Minibinder mutants against an ArsR family transcriptional regulator from Gammaproteobacteria

Target sequence: MKLHPIDIRILKELQQNADQTNLALADKVGLSAPACLKRVHKLKAEGIIERVVAIVSSKAIGRRLNMVVEVKMTTDDLAIANLFIEAVNQSPEVKQCYKVTGEVDFVLIVNVTDIFEYEEFCQRVIYAQPCMKKFTTLLSLHCTKFDLSQGGLSSIYNTPKT
Starting binder sequence: PEDMSIKDRLLYLLNALINAYQEADFNRRRGGDDDDDEEARKELREKKEEAMEEMEELRDEDDDFEELFEEAKEFIERV

Modelled complex:
Amino acid sequence: MKLHPIDIRILKELQQNADQTNLALADKVGLSAPACLKRVHKLKAEGIIERVVAIVSSKAIGRRLNMVVEVKMTTDDLAIANLFIEAVNQSPEVKQCYKVTGEVDFVLIVNVTDIFEYEEFCQRVIYAQPCMKKFTTLLSLHCTKFDLSQGGLSSIYNTPKT
Amino acid sequence: PEDMSIKDRLLYLLNALINAYQEADFNRRRGGDDDDDEEARKELREKKEEAMEEMEELRDEDDDFEELFEEAKEFIERV
Repeated sequence: MKLHPIDIRILKELQQNADQTNLALADKVGLSAPACLKRVHKLKAEGIIERVVAIVSSKAIGRRLNMVVEVKMTTDDLAIANLFIEAVNQSPEVKQCYKVTGEVDFVLIVNVTDIFEYEEFCQRVIYAQPCMKKFTTLLSLHCTKFDLSQGGLSSIYNTPKT
Repeated sequence: PEDMSIKDRLLYLLNALINAYQEADFNRRRGGDDDDDEEARKELREKKEEAMEEMEELRDEDDDFEELFEEAKEFIERV
């Protein structure tokens, strides 16, 4: 699907507030309610909008610990890396996992309720890896920015396709 | 840093303790060299002592701090 300029406006609005009514969205982007609904449905059907979720307050449901975990493996072997990635992907505690350049191989963003849940996660996912060389826990003091939106949507609209 | 909140100071102590424990536990589970295991256990003992000493002077009325403080005490007792 080619993104029309009005689709970009819809995406920008929905990235800020996906819980607004279709009528409110249509008004903000300059469409009739039926036209807006049709375009939103198409964006979802084509996978441009992958999913819509609620972000639940950690404070409201209790204390959460957040960690950045740096992982170094004993080898660069792709098959070994994929086994680790698979284990991470099955782990609900891991919110993000990046395979990175530099001194370590992976960086994980981990959210747990407490230290004991974190220890259980480490035993199940990290200690179970035979090629684990080293890992370092960086306990988060504060999350100073959390942003799931896509930047640069306006530049997509202005860039010619080849 | 001198301007850290009381909760931040507790989190720093806890992070040092977690890493010392994980180093000691990881070496033990993998059957590491006896010298490496002794060094890791010494580091863990030192971090436990530092945490207990520093925590004696940390007090805050915040509910999140109190929960974290009690959890850290339980962790120190277990490791």

Structures and changes in binding alike were predicted, never measured.

1. The first mutant carried Q22H, on helix 1 of the binder. Our calculations indicated that Q22H favored complex formation with the target. In the starting design, Q22 packed against the target's F135 and hydrogen-bonded to its T137. H22 kept F135, gave up T137, and added contacts with Y118 and E119, including a hydrogen bond to E119. The gain probably came from an aromatic ring that could stack among aromatic neighbors while still offering a polar group to an acid. Q22H became part of the template.

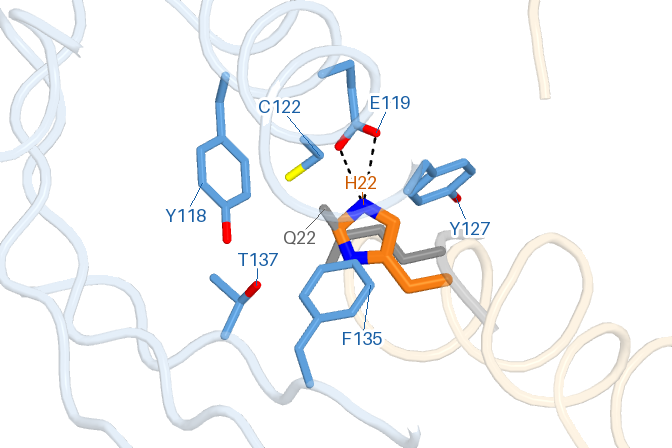
Close-up of Q22H with the target's Y118, E119, C122, Y127, F135 and T137; the old side chain is gray, the new one orange and the target's residues blue. In every panel, a dashed line is a polar contact in that particular model; the discussion ignores those that don't recur across predictions.

2. The next mutant changed the neighboring helix 1 position, Y21T. In the model, Y21T rendered the binder less sticky toward the target. Y21 had packed against the target's E119, and T21 made no lasting contact with the target at all. The binder's D25 also lost its hydrogen bond to the target's Y127. Threonine is much smaller than tyrosine, so it was probably too short to cover E119. The template kept Y21.

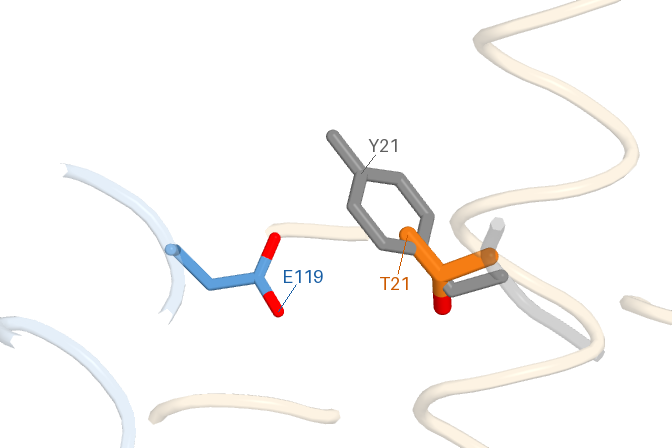
Close-up of Y21T with the target's E119.

3. This mutant tested N15H, one of the helix 1 positions facing the target's strands. The predicted binding call for N15H was roughly unchanged relative to the template. The side chain of N15 had hydrogen-bonded to the backbone of the target's L139 and packed on that residue; H15 bonded to the backbone of T137 and packed on L138 instead. The binder's L11 and L14 let go of L139, while I18 picked it up. One plausible reading is that these exchanges roughly canceled, since both side chains can hydrogen-bond to a backbone. N15 stayed in the template.

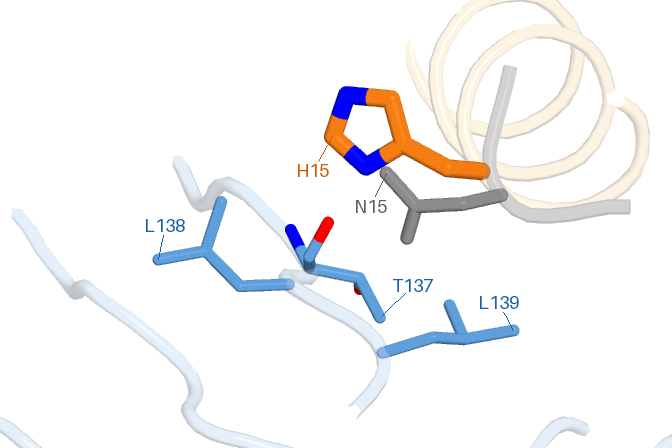
Close-up of N15H with the target's T137, L138 and L139.

4. F26E put an acid near the end of helix 1 in place of an aromatic residue. Our calculations indicated that F26E disfavored complex formation with the target. F26 had packed on the target's Y127, M132 and F135. E26 still touched Y127 and F135 but lost M132, and the binder's D25 lost its hydrogen bond to Y127. A charged side chain is likely a poor substitute for a greasy ring among such residues. The template kept F26.

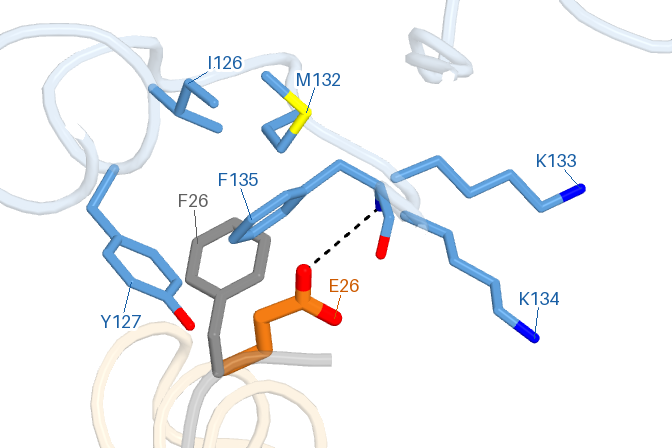
Close-up of F26E with the target's I126, Y127, M132, K133, K134 and F135.

5. Three changes came together here: D8S + I18K on helix 1 and A72L on helix 3. In the model, D8S + I18K + A72L rendered the binder far less sticky toward the target. In the template, D8 packed on the target's L141 and hydrogen-bonded to H142, I18 packed on T137, and A72 sat just within reach of I115. The mutant could not be placed reliably on the target, so it has no new contacts to interpret. Swapping greasy I18 for a charged lysine may have contributed, but the trial cannot separate the three. None was carried forward.

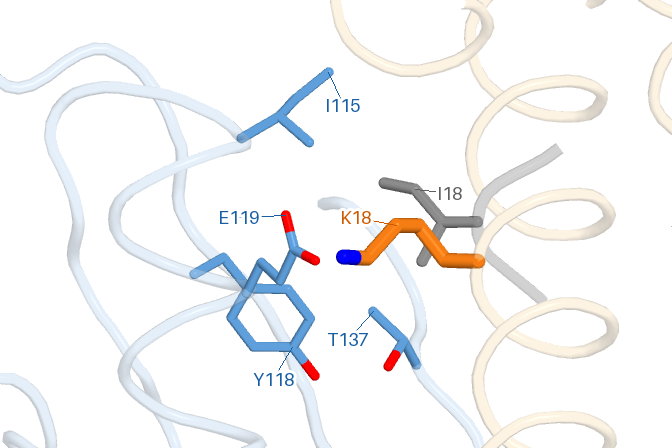
Close-up of I18K with the target's I115, Y118, E119 and T137.

6. The next mutant combined H22F + R29K on helix 1 with E71D on helix 3. The predicted binding call for H22F + R29K + E71D was about level with the template. F22 lost the hydrogen bond to the target's E119 but held Y118, E119 and F135, and reached C122 and Y127 as well. K29 stayed against Y127, as R29 had. D71 gave up packing on D114 and I115 for a salt bridge with R63 and contact with F116. The likeliest reading is that each change kept the general character of its side chain: aromatic, basic or acidic. The template was left as it was.

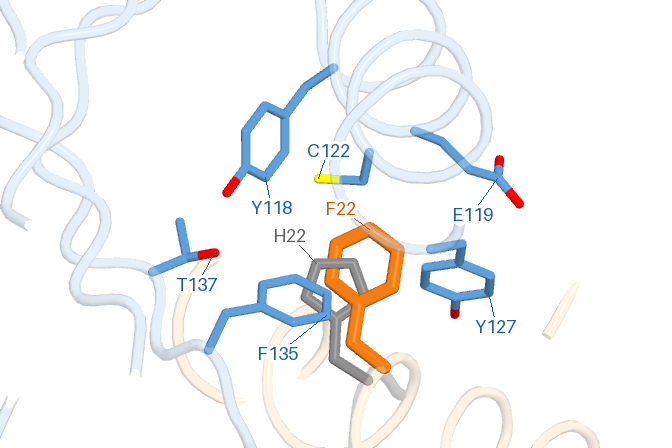
Close-up of H22F with the target's Y118, E119, C122, Y127, F135 and T137.

7. N19L + D25P + R30P changed three positions along helix 1. Our calculations indicated that N19L + D25P + R30P strongly disfavored complex formation with the target. In the template, the side chain of N19 hydrogen-bonded to the backbone of the target's T137, D25 bonded to and packed on Y127, and R30 only grazed M132 and K133. No dependable placement of the mutant was found. Proline disrupts helices, so two of them in helix 1 probably did much of the harm, though N19L was never tested alone. All three changes were dropped.

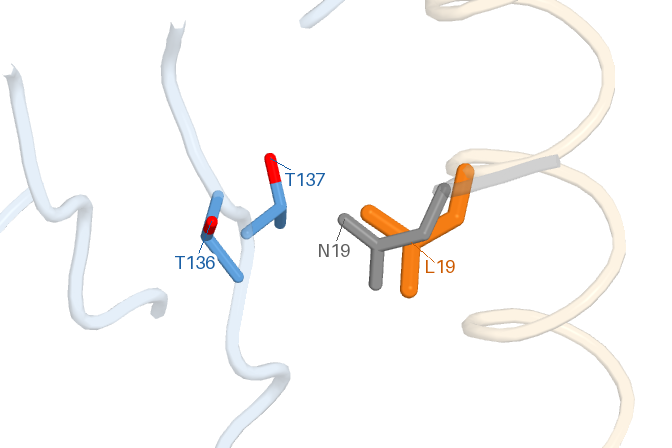
Close-up of N19L with the target's T136 and T137.

8. This mutant replaced an acid on helix 3 with a large aromatic residue, E71F. In the model, E71F rendered the binder less sticky toward the target. E71 had packed on the target's D114 and I115, despite sitting near D114's like charge. F71 kept D114 but lost I115, and the binder's H22 lost its packing on Y118. Removing the like charge did not help, perhaps because the acid's polar character was worth more there. E71 remained in the template.

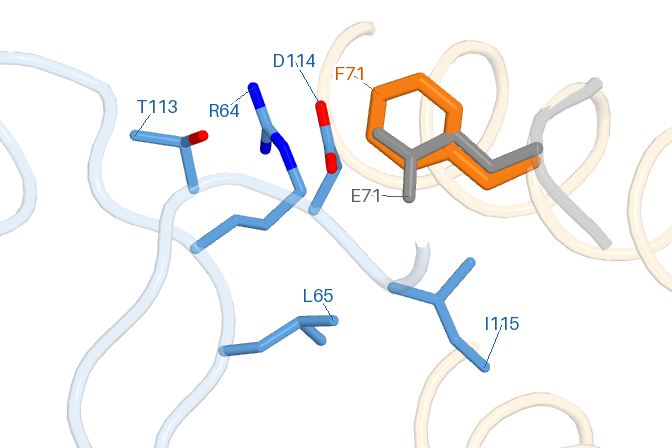
Close-up of E71F with the target's R64, L65, T113, D114 and I115.

9. N19E lengthened a helix 1 side chain and gave it a negative charge. The predicted binding call for N19E was weakened relative to the template. E19 kept the hydrogen bond to the backbone of the target's T137, added one to the T137 side chain, and packed on T136 as well as T137. The one recorded loss was the binder's D25 moving off Y127. The contacts at position 19 therefore don't explain the result. N19 was kept.

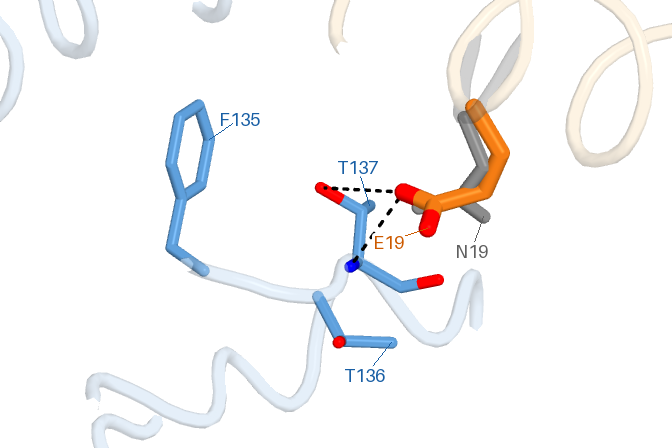
Close-up of N19E with the target's F135, T136 and T137.

10. E71V returned to helix 3, this time with a small greasy side chain. Our calculations indicated that E71V strongly disfavored complex formation with the target. V71 lost the target's D114 and I115 and packed on F116 instead. On helix 1, L11 let go of L139 and L14 let go of I115. As with phenylalanine, the loss probably reflects the missing acid, which neither greasy side chain can replace. The template still carried E71.

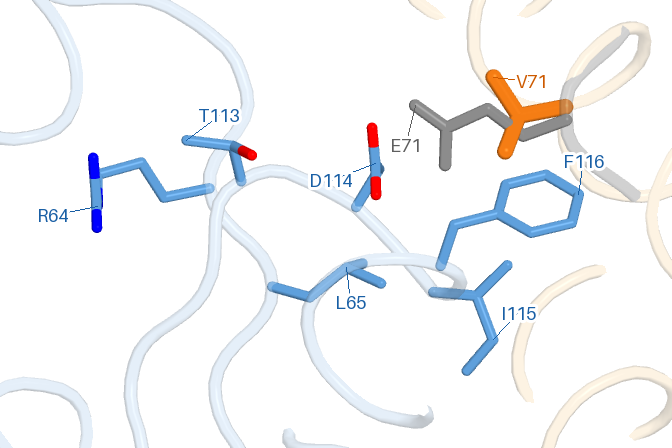
Close-up of E71V with the target's R64, L65, T113, D114, I115 and F116.

11. F75E exchanged an aromatic residue on helix 3 for an acid. In the model, F75E rendered the binder far less sticky toward the target. F75 had packed on the target's I115, F116 and E119; E75 kept F116 and E119 but lost I115. The binder's D25, E71 and R78 also lost packing, while L68 gained contact with R64 and L65. The new negative charge beside the target's own acid, E119, was likely unfavorable. F75 stayed.

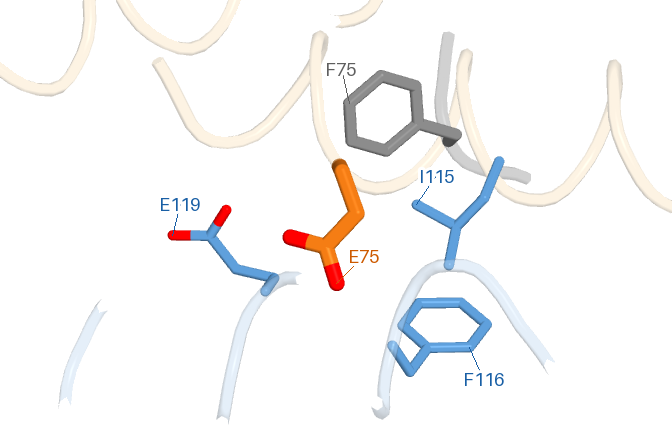
Close-up of F75E with the target's I115, F116 and E119.

12. The next mutant combined R29H on helix 1, F75Y on helix 3 and V79I at the chain's end. The predicted binding call for R29H + F75Y + V79I was improved relative to the template. Y75 held the target's I115, F116 and E119, and added a hydrogen bond to E119. H29 packed on Y127 as R29 had, and position 79 made no lasting contact before or after. D25 gained a hydrogen bond to Q123, while L14 lost I115. Tyrosine's hydroxyl, added to a ring that stayed in place, may account for some of the gain, but no single change can be credited. All three entered the template alongside H22.

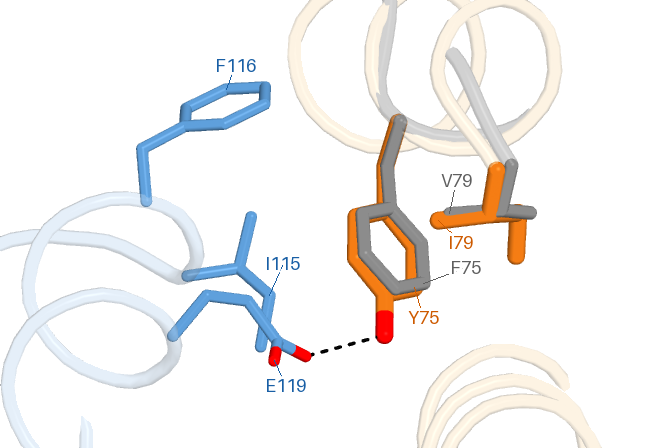
Close-up of F75Y and V79I with the target's I115, F116 and E119.

13. N15H + D25E on helix 1 were joined by D33P in the loop that follows. Our calculations indicated that N15H + D25E + D33P disfavored complex formation with the target. H15 kept its bond to the backbone of the target's T137 but lost L139, which L11 and L14 also released. E25 still packed on Y127 but lost its hydrogen bonds to Q123 and Y127. Position 33 touched nothing in either version. N15H had been roughly neutral in the earlier template, so the loss may lie more with the other two changes. None was kept.

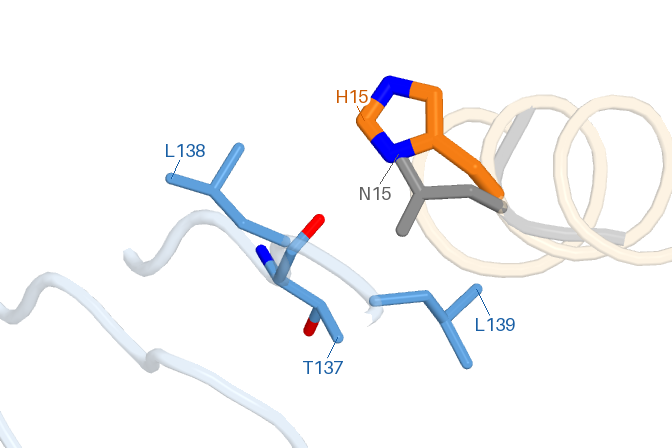
Close-up of N15H with the target's T137, L138 and L139.

14. I18V + D25F + F26I changed three helix 1 positions. In the model, I18V + D25F + F26I rendered the binder far less sticky toward the target. V18 held the target's I115 and T137, just as I18 had. F25 kept Y127 but lost the hydrogen bonds to Q123 and Y127, and I26 made only slight contact with M132, K133 and F135. L11 lost L139, and H29 lost Y127. The lost polar group at 25 and lost ring at 26 are the likelier causes, though they were not separated. The template was unchanged.

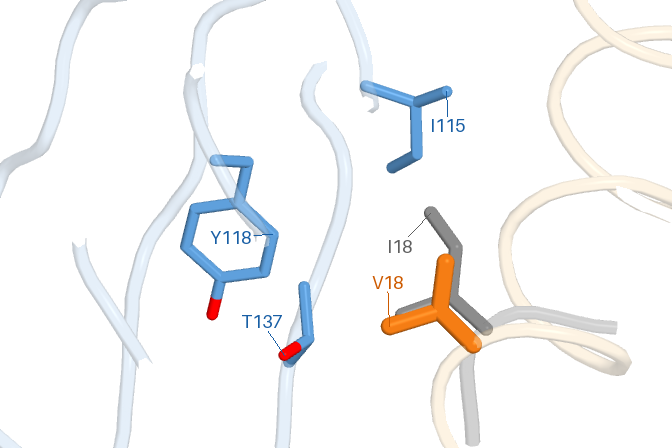
Close-up of I18V with the target's I115, Y118 and T137.

15. H22N tested a small polar side chain at position 22. The predicted binding call for H22N was weakened relative to the template. N22 kept the target's F135 but lost Y118 and E119, including the hydrogen bond to E119. New packing by L14 on I115, I18 on Y118 and F26 on F135 did not make up for it. Asparagine has no aromatic ring, which probably matters beside Y118 and F135. H22 was retained.

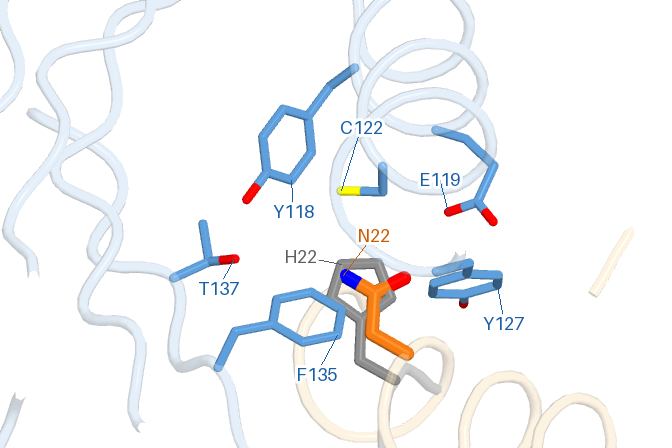
Close-up of H22N with the target's Y118, E119, C122, Y127, F135 and T137.

16. H22N came back with D25E on helix 1 and F69V on helix 3. Our calculations indicated that H22N + D25E + F69V disfavored complex formation with the target. N22 now bonded to the target's Y127 and T137, but again lost Y118 and E119. E25 kept its bond to Q123, lost the one to Y127, and came close to E119, a like charge. Y75 lost E119 too, and position 69 made no lasting contact either way. Because H22N alone had also been unfavorable, it probably contributed here. The template stayed the same.

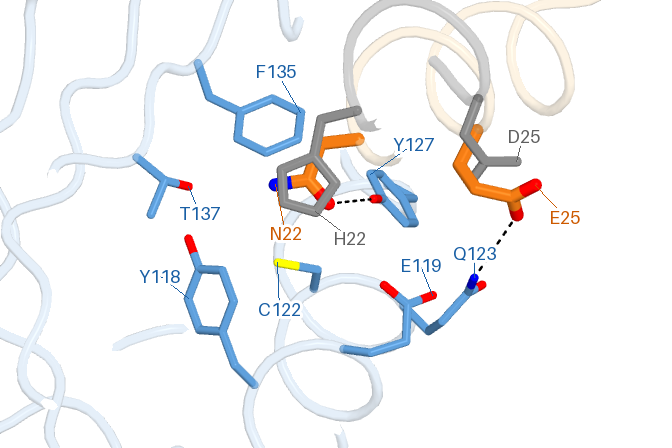
Close-up of H22N and D25E with the target's Y118, E119, C122, Q123, Y127, F135 and T137.

17. Y21N + H22R on helix 1 were combined with Y75H on helix 3. In the model, Y21N + H22R + Y75H rendered the binder far less sticky toward the target. All three template residues touched the target's E119, with H22 and Y75 also hydrogen-bonding to it. The mutant had no trustworthy placement on the target, so its contacts can't be compared. Losing two tyrosines and a histidine around E119 at once was probably too much, but the shares are unknown. None was carried forward.

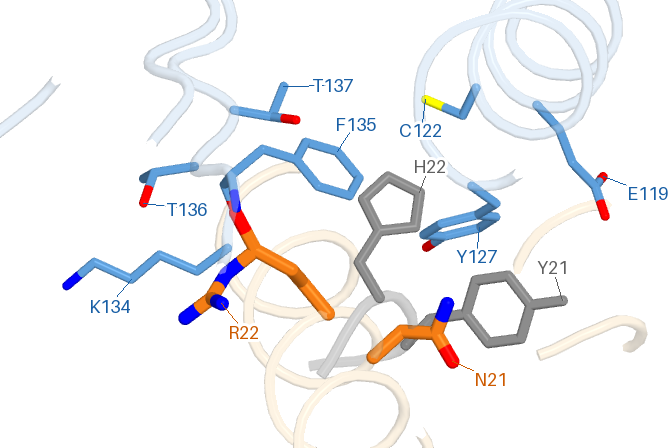
Close-up of H22R and Y21N with the target's E119, C122, Y127, K134, F135, T136 and T137.

The best design overall was the template set by mutant 12, carrying Q22H + R29H + F75Y + V79I. It was predicted to bind far better than the starting design.

Final binder sequence: PEDMSIKDRLLYLLNALINAYHEADFNRHRGGDDDDDEEARKELREKKEEAMEEMEELRDEDDDFEELFEEAKEYIERI

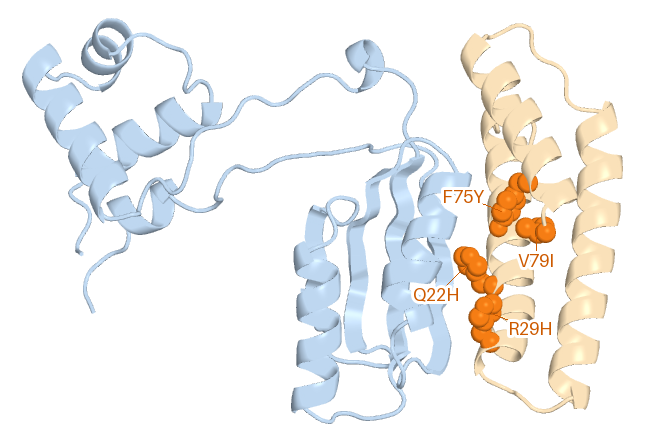
The whole final complex, with the target pale blue, the binder pale orange and the side chains that differ from the start shown as orange spheres.

What this target wants from a binder

The predictions favor a helix 1 that lays greasy side chains along the target's strands and aromatic ones near its Y118, E119, Y127 and F135. Position 22 did best with a ring: histidine beat glutamine and asparagine, and phenylalanine held level in a combined mutant. Position 21 favored tyrosine over the smaller threonine, and position 26 favored phenylalanine over glutamate. At 18, isoleucine remains the safe choice, since lysine and valine were tried only in losing combinations.

Polar side chains that reach the backbone of T137 and L139 also matter. Asparagine suited position 19 better than glutamate, while position 15 tolerated histidine. Aspartate at 25 is worth keeping for its bonds to Q123 and Y127, though its replacements were never tested alone.

On helix 3, position 75 wants an aromatic residue against I115, F116 and E119. Tyrosine looks promising there, but arrived with two other changes. Position 71 wants an acid, near R63 and I115; phenylalanine and valine both lost ground.

The predictions advise against adding acids beside E119, shrinking the side chains that cover it, or placing prolines within helix 1. L11, Y12 and L14, which meet the target's L139 and L141, were never varied and are best left alone until they are.